Researcher: How does a binder suit a site where greasy side chains sit among lysines and glutamates? The target is a gastropod lipocalin/cytosolic fatty-acid binding domain-containing protein, and the binder has 87 residues.

Target: MAQFCGKWELVSCDENFDKYMEAVGVSPEMRKLAQTALTAGSKLVLNISVDGNKWSIGLLTKEGEKTDVFIEGEPVEVTTLDGRKVKTTYTLEGDSLVELQQGDGFESRNVRTVNGDTMTMVLTTKSVTCTRIYKKIS

Starting binder: MSKEKVAELIMILLRISLKIVAERDRGTLKEFMKRVENGASNDELLYILRELFRILRRQDPGEKEFLFLVFKLLANVFIDEIEKAAQ

Modeller: All structures and binding effects here come from computation, not measurement. Each trial is compared with the incumbent, the best design so far.

Researcher: Phe66, on binder helix 4, touches target Lys66, Thr80 and Leu81. Is binding better with alanine in its place?

Modeller: Yes, far better by prediction, and it becomes the incumbent. Alanine still touches target Lys66 and Leu81, while binder Phe71 gains target Met30. Removing bulk may let the helix settle.

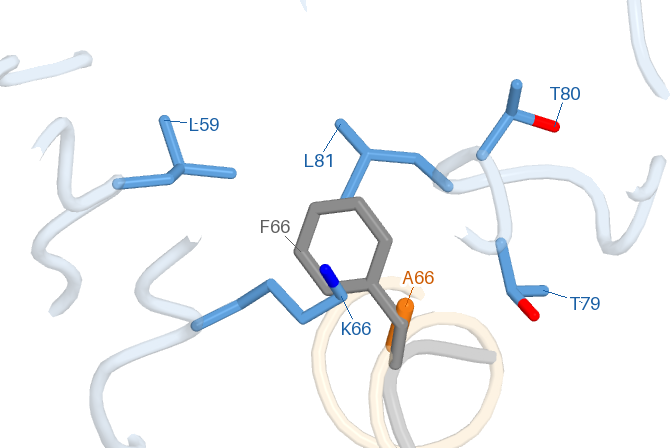
Alanine (new, orange) in place of Phe66 (old, gray), near target Lys66, Thr80 and Leu81 (blue). The close-ups each come from a single predicted structure, whose polar contacts are dashed; only those that persist from model to model count as bonds in the text.

Researcher: Leu13, on binder helix 1, rests against target Leu33. With arginine in its place, would binding stay the same?

Modeller: No, predicted binding falls sharply, so leucine stays. No reliable pose emerges, but burying a charge against leucine is probably costly.

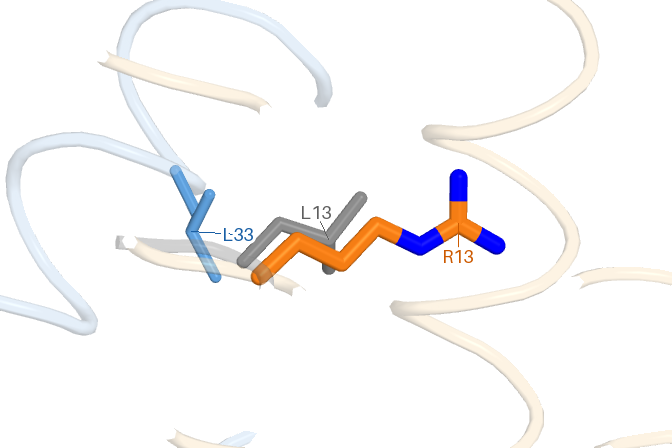
Arginine in place of Leu13, with target Leu33.

Researcher: Binder Leu69 meets target Glu63 and Gly64. How does tyrosine in its place affect the favorability of binding?

Modeller: It is predicted to go down, so leucine stays. Tyrosine meets target Glu65 and Lys66 instead, and binder Phe71 loses target Met30, suggesting that helix 4 shifts.

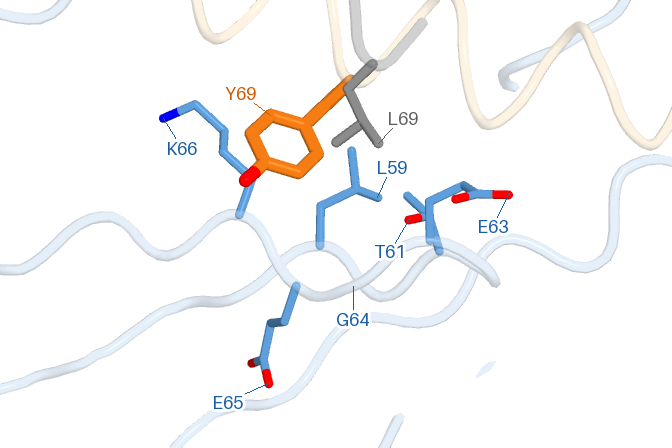
Tyrosine in place of Leu69, near target Glu63 through Lys66.

Researcher: Binder Lys72 touches target Glu63. Is binding preserved with asparagine in its place?

Modeller: No, modelled binding is reduced, and lysine stays. Asparagine keeps that contact, but may lack lysine's attraction to the acidic side chain.

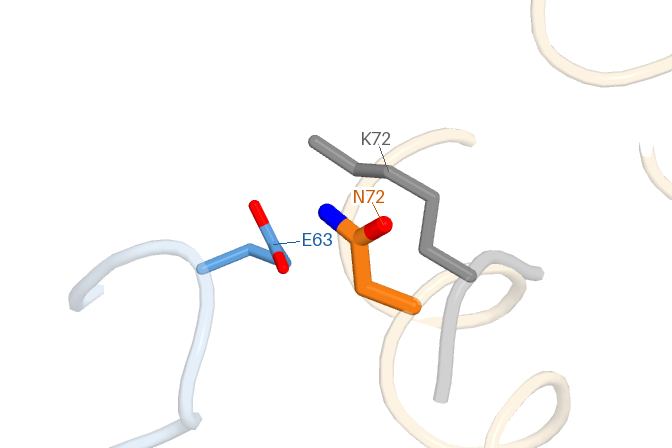
Asparagine in place of Lys72, beside target Glu63.

Researcher: Phe53, on binder helix 3, also touches target Glu63. Which way does leucine in its place shift affinity?

Modeller: Upward, by prediction, giving a new incumbent. Leucine only grazes target Glu63, which gains a salt bridge with binder Arg57, while binder Asn76 reaches target Lys62. Removing the ring perhaps lets the charges pair.

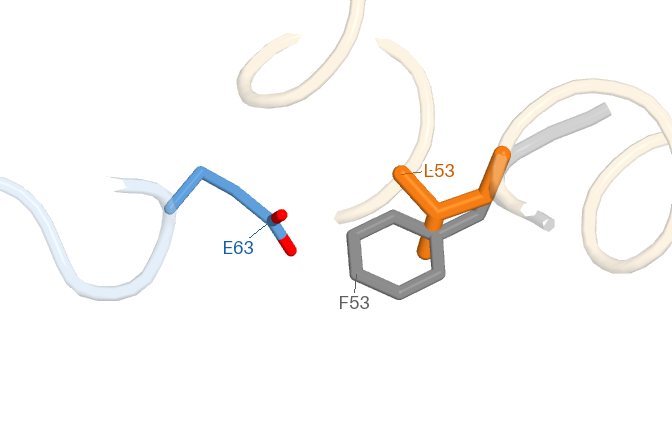
Leucine in place of Phe53, near target Glu63.

Researcher: Binder Ile12 contacts target Glu29, Lys32 and Leu33; binder Ala66 contacts target Lys66 and Leu81. Is binding better with lysine in place of Ile12 and methionine in place of Ala66?

Modeller: No, it is predicted to be worse, and neither is kept. Methionine retains alanine's partners, but lysine loses target Glu29, and binder Glu8 loses its salt bridge to target Lys32. Charge repulsion or renewed bulk could be responsible.

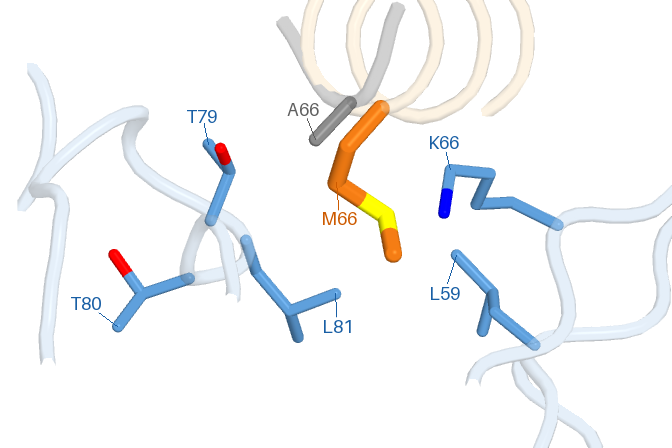
Methionine in place of Ala66, near target Lys66 and Leu81.

Researcher: Binder Val70 touches only target Leu81. With phenylalanine in its place, would binding stay the same?

Modeller: No, computed binding increases, and this becomes the incumbent. The ring keeps target Leu81 and adds Met30, Ala34 and Leu38, apparently filling a hydrophobic pocket that valine cannot span.

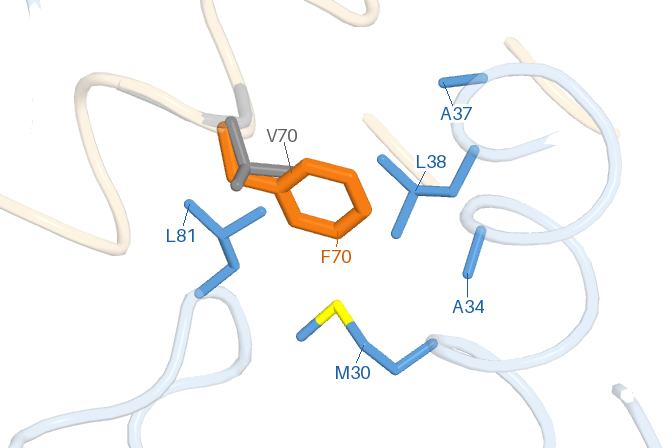
Phenylalanine in place of Val70, among target Met30, Ala34, Leu38 and Leu81.

Researcher: Phe32, on binder helix 2, has no lasting target contact; binder Ala66 touches target Lys66. How do tyrosine in place of Phe32 and proline in place of Ala66 affect favorability?

Modeller: It is essentially unaffected in the prediction, so the incumbent stands. Proline touches target Lys66 and Thr79, and may be compact enough to fit. Tyrosine finds no steady partner.

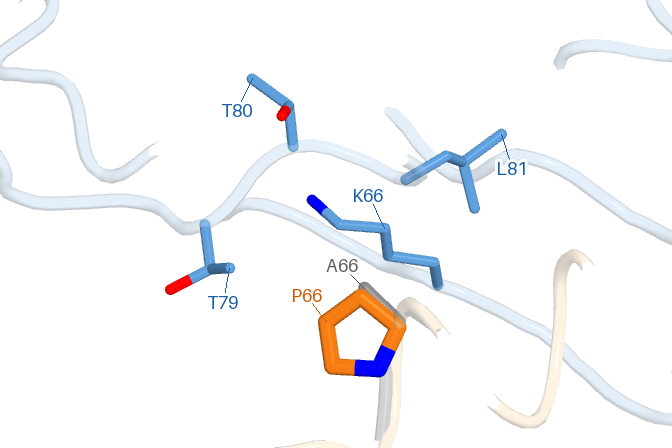
Proline in place of Ala66, near target Lys66 and Thr79.

Researcher: Binder Leu9 lies against target Lys32 and Leu33. Is binding preserved with tryptophan in its place?

Modeller: No, predicted binding is reduced, and leucine stays. Tryptophan trades both partners for target Thr36, probably being too large for leucine's niche.

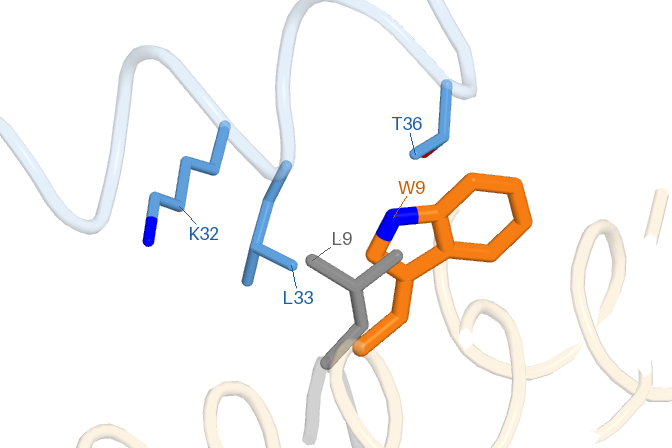
Tryptophan in place of Leu9, near target Lys32, Leu33 and Thr36.

Researcher: Binder Glu65 has no steady target partner. Which way does tyrosine in its place shift affinity?

Modeller: Neither way appreciably, by prediction, so it is not kept. Tyrosine touches the target's own Glu65 and hydrogen-bonds to its backbone, contacts that leave the flat result unexplained.

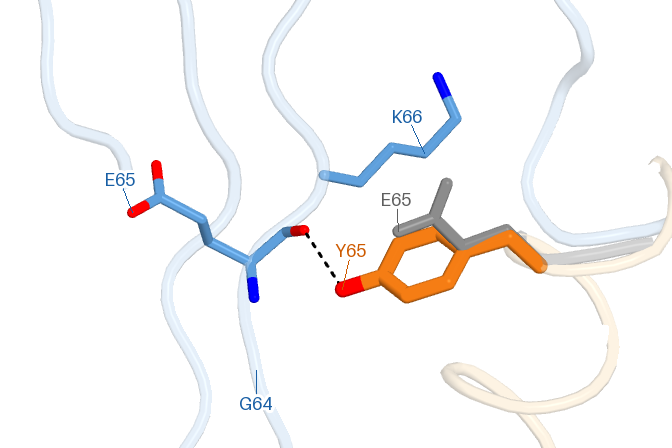
Tyrosine in place of binder Glu65, near target Gly64, Glu65 and Lys66.

Researcher: Binder Leu69 now spans target Glu63 through Lys66, and binder Lys72 touches target Glu63. Is binding better with tyrosine in place of Leu69 and asparagine in place of Lys72 together?

Modeller: No, predicted binding is about the same, and the incumbent stands. Asparagine keeps its contact; tyrosine hydrogen-bonds to target Thr61 and the backbones of Leu59 and Gly64. These bonds may offset the costs each replacement shows alone, though the incumbent has also changed since then.

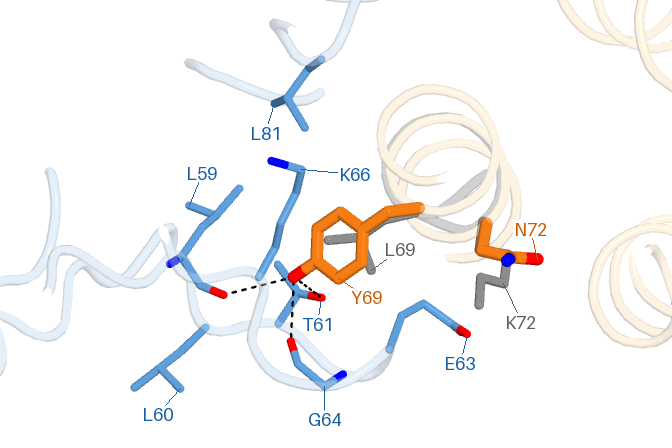
Tyrosine and asparagine in place of Leu69 and Lys72, near target Leu59, Thr61, Glu63 and Gly64.

Researcher: Binder Leu13 grazes target Leu33; binder Leu74 contacts target Leu33 and Ala37. With methionine in place of Leu13 and threonine in place of Leu74, would binding stay the same?

Modeller: Yes, roughly, in the prediction; neither is kept. Methionine rests on target Leu33 and threonine retains both partners, so the packing seems adaptable.

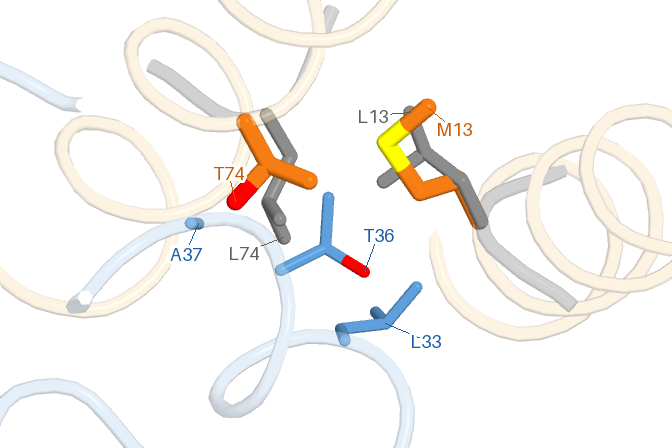
Methionine and threonine in place of Leu13 and Leu74, near target Leu33 and Ala37.

Researcher: Binder Arg57 forms a salt bridge with target Glu63. How does lysine in its place affect favorability?

Modeller: Computed favorability hardly moves, and arginine stays. Lysine makes the same bridge, suggesting that either positive side chain serves.

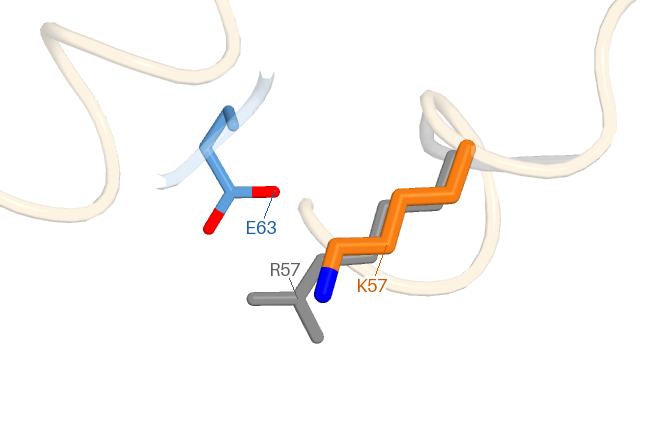
Lysine in place of Arg57, beside target Glu63.

Researcher: Binder Ile16 touches target Met30; binder Phe78 touches target Leu33 and Thr36. Is binding preserved with glutamine in place of Ile16 and leucine in place of Phe78?

Modeller: Preserved and improved, by prediction, so both enter the incumbent. Glutamine keeps target Met30 and hydrogen-bonds to Glu29, while leucine just brushes target Thr36. The new bond or the reduced bulk may help; this trial cannot separate them.

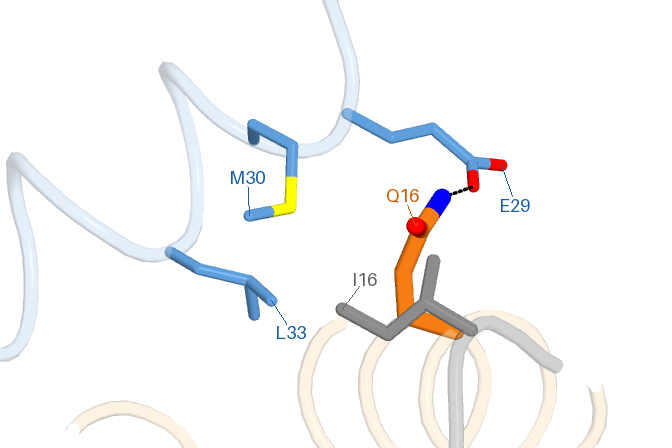
Glutamine in place of Ile16, near target Glu29 and Met30.

Researcher: Binder Glu8 forms a salt bridge with target Lys32. Which way does leucine in its place shift affinity?

Modeller: Neither way; expected affinity is about level, and glutamate stays. Leucine holds no steady contact, so the bridge probably contributes little, perhaps because water competes for both charges.

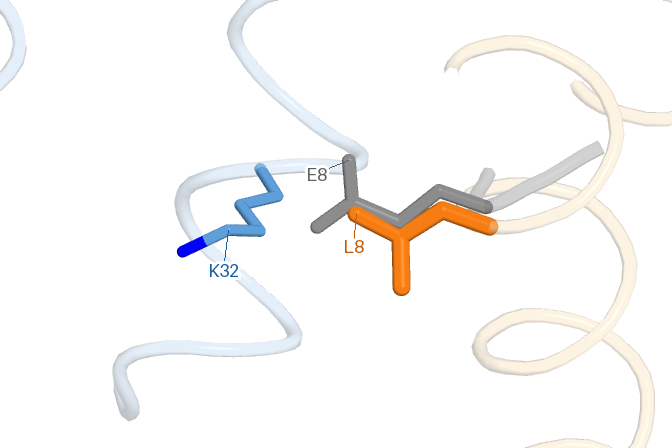
Leucine in place of Glu8, near target Lys32.

Researcher: Binder Leu74 now contacts target Leu33, Thr36 and Ala37. Is binding better with asparagine in its place?

Modeller: No, modelled binding is about the same, and leucine stays. Asparagine touches target Leu33 and hydrogen-bonds to its backbone, possibly compensating for lost packing.

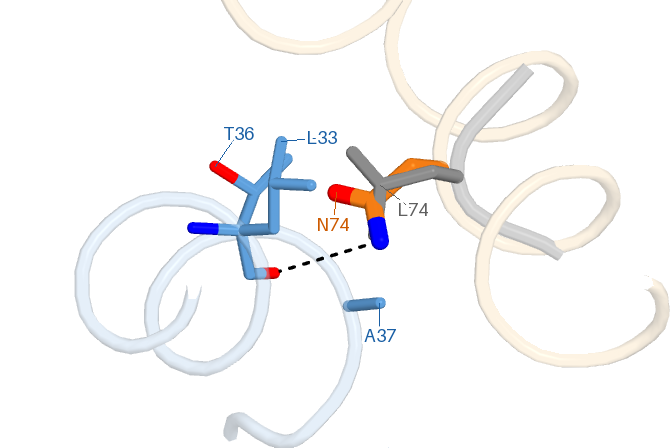
Asparagine in place of Leu74, near target Leu33, Thr36 and Ala37.

Researcher: With isoleucine in place of that same Leu74, would binding stay level?

Modeller: Yes, by prediction, so the incumbent stands. Isoleucine loses target Thr36 but keeps Leu33 and Ala37, presumably offering a similar greasy surface.

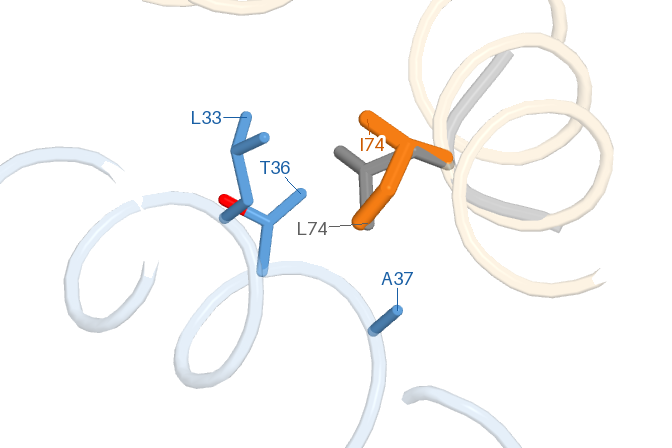
Isoleucine in place of Leu74, near target Leu33, Thr36 and Ala37.

Researcher: How does tyrosine in place of binder Glu8, the partner of target Lys32, affect favorability?

Modeller: Predicted favorability is essentially unaffected, and glutamate stays. Tyrosine only skims that lysine, again suggesting a dispensable bridge.

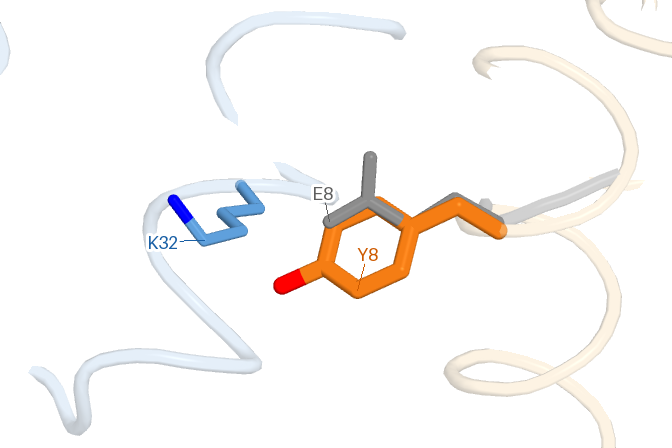
Tyrosine in place of Glu8, near target Lys32.

Researcher: Which design is best overall?

Modeller: The incumbent carrying Gln16, Leu53, Ala66, Phe70 and Leu78. It is predicted to bind far better than the start, with a confidently modelled interface.

Final binder: MSKEKVAELIMILLRQSLKIVAERDRGTLKEFMKRVENGASNDELLYILRELLRILRRQDPGEKEALFLFFKLLANVLIDEIEKAAQ

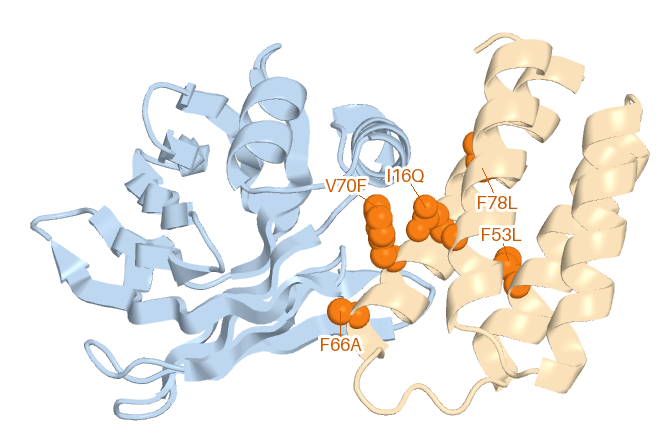
The final complex, with the target pale blue, the binder pale orange and side chains that differ from the start as orange spheres.

Researcher: What does this target want from a binder?

Modeller: The predictions favor hydrophobic packing from binder helices 1 and 4: phenylalanine at 70 reaching target Met30, Ala34, Leu38 and Leu81, aliphatic side chains at binder positions 9, 12 and 13, and a compact residue at 66.

Around that core, they favor leucine over phenylalanine at binder position 53, with positive side chains at 57 and 72 near target Glu63. Binder Arg15 and Gln16 meet target Glu29, though the glutamine is supported only together with binder Leu78. Binder positions 8, 65 and 74 tolerate change.

In the binder, the predictions argue against arginine at 13, large rings at 9 or 66, and tyrosine at 69 or asparagine at 72 introduced alone.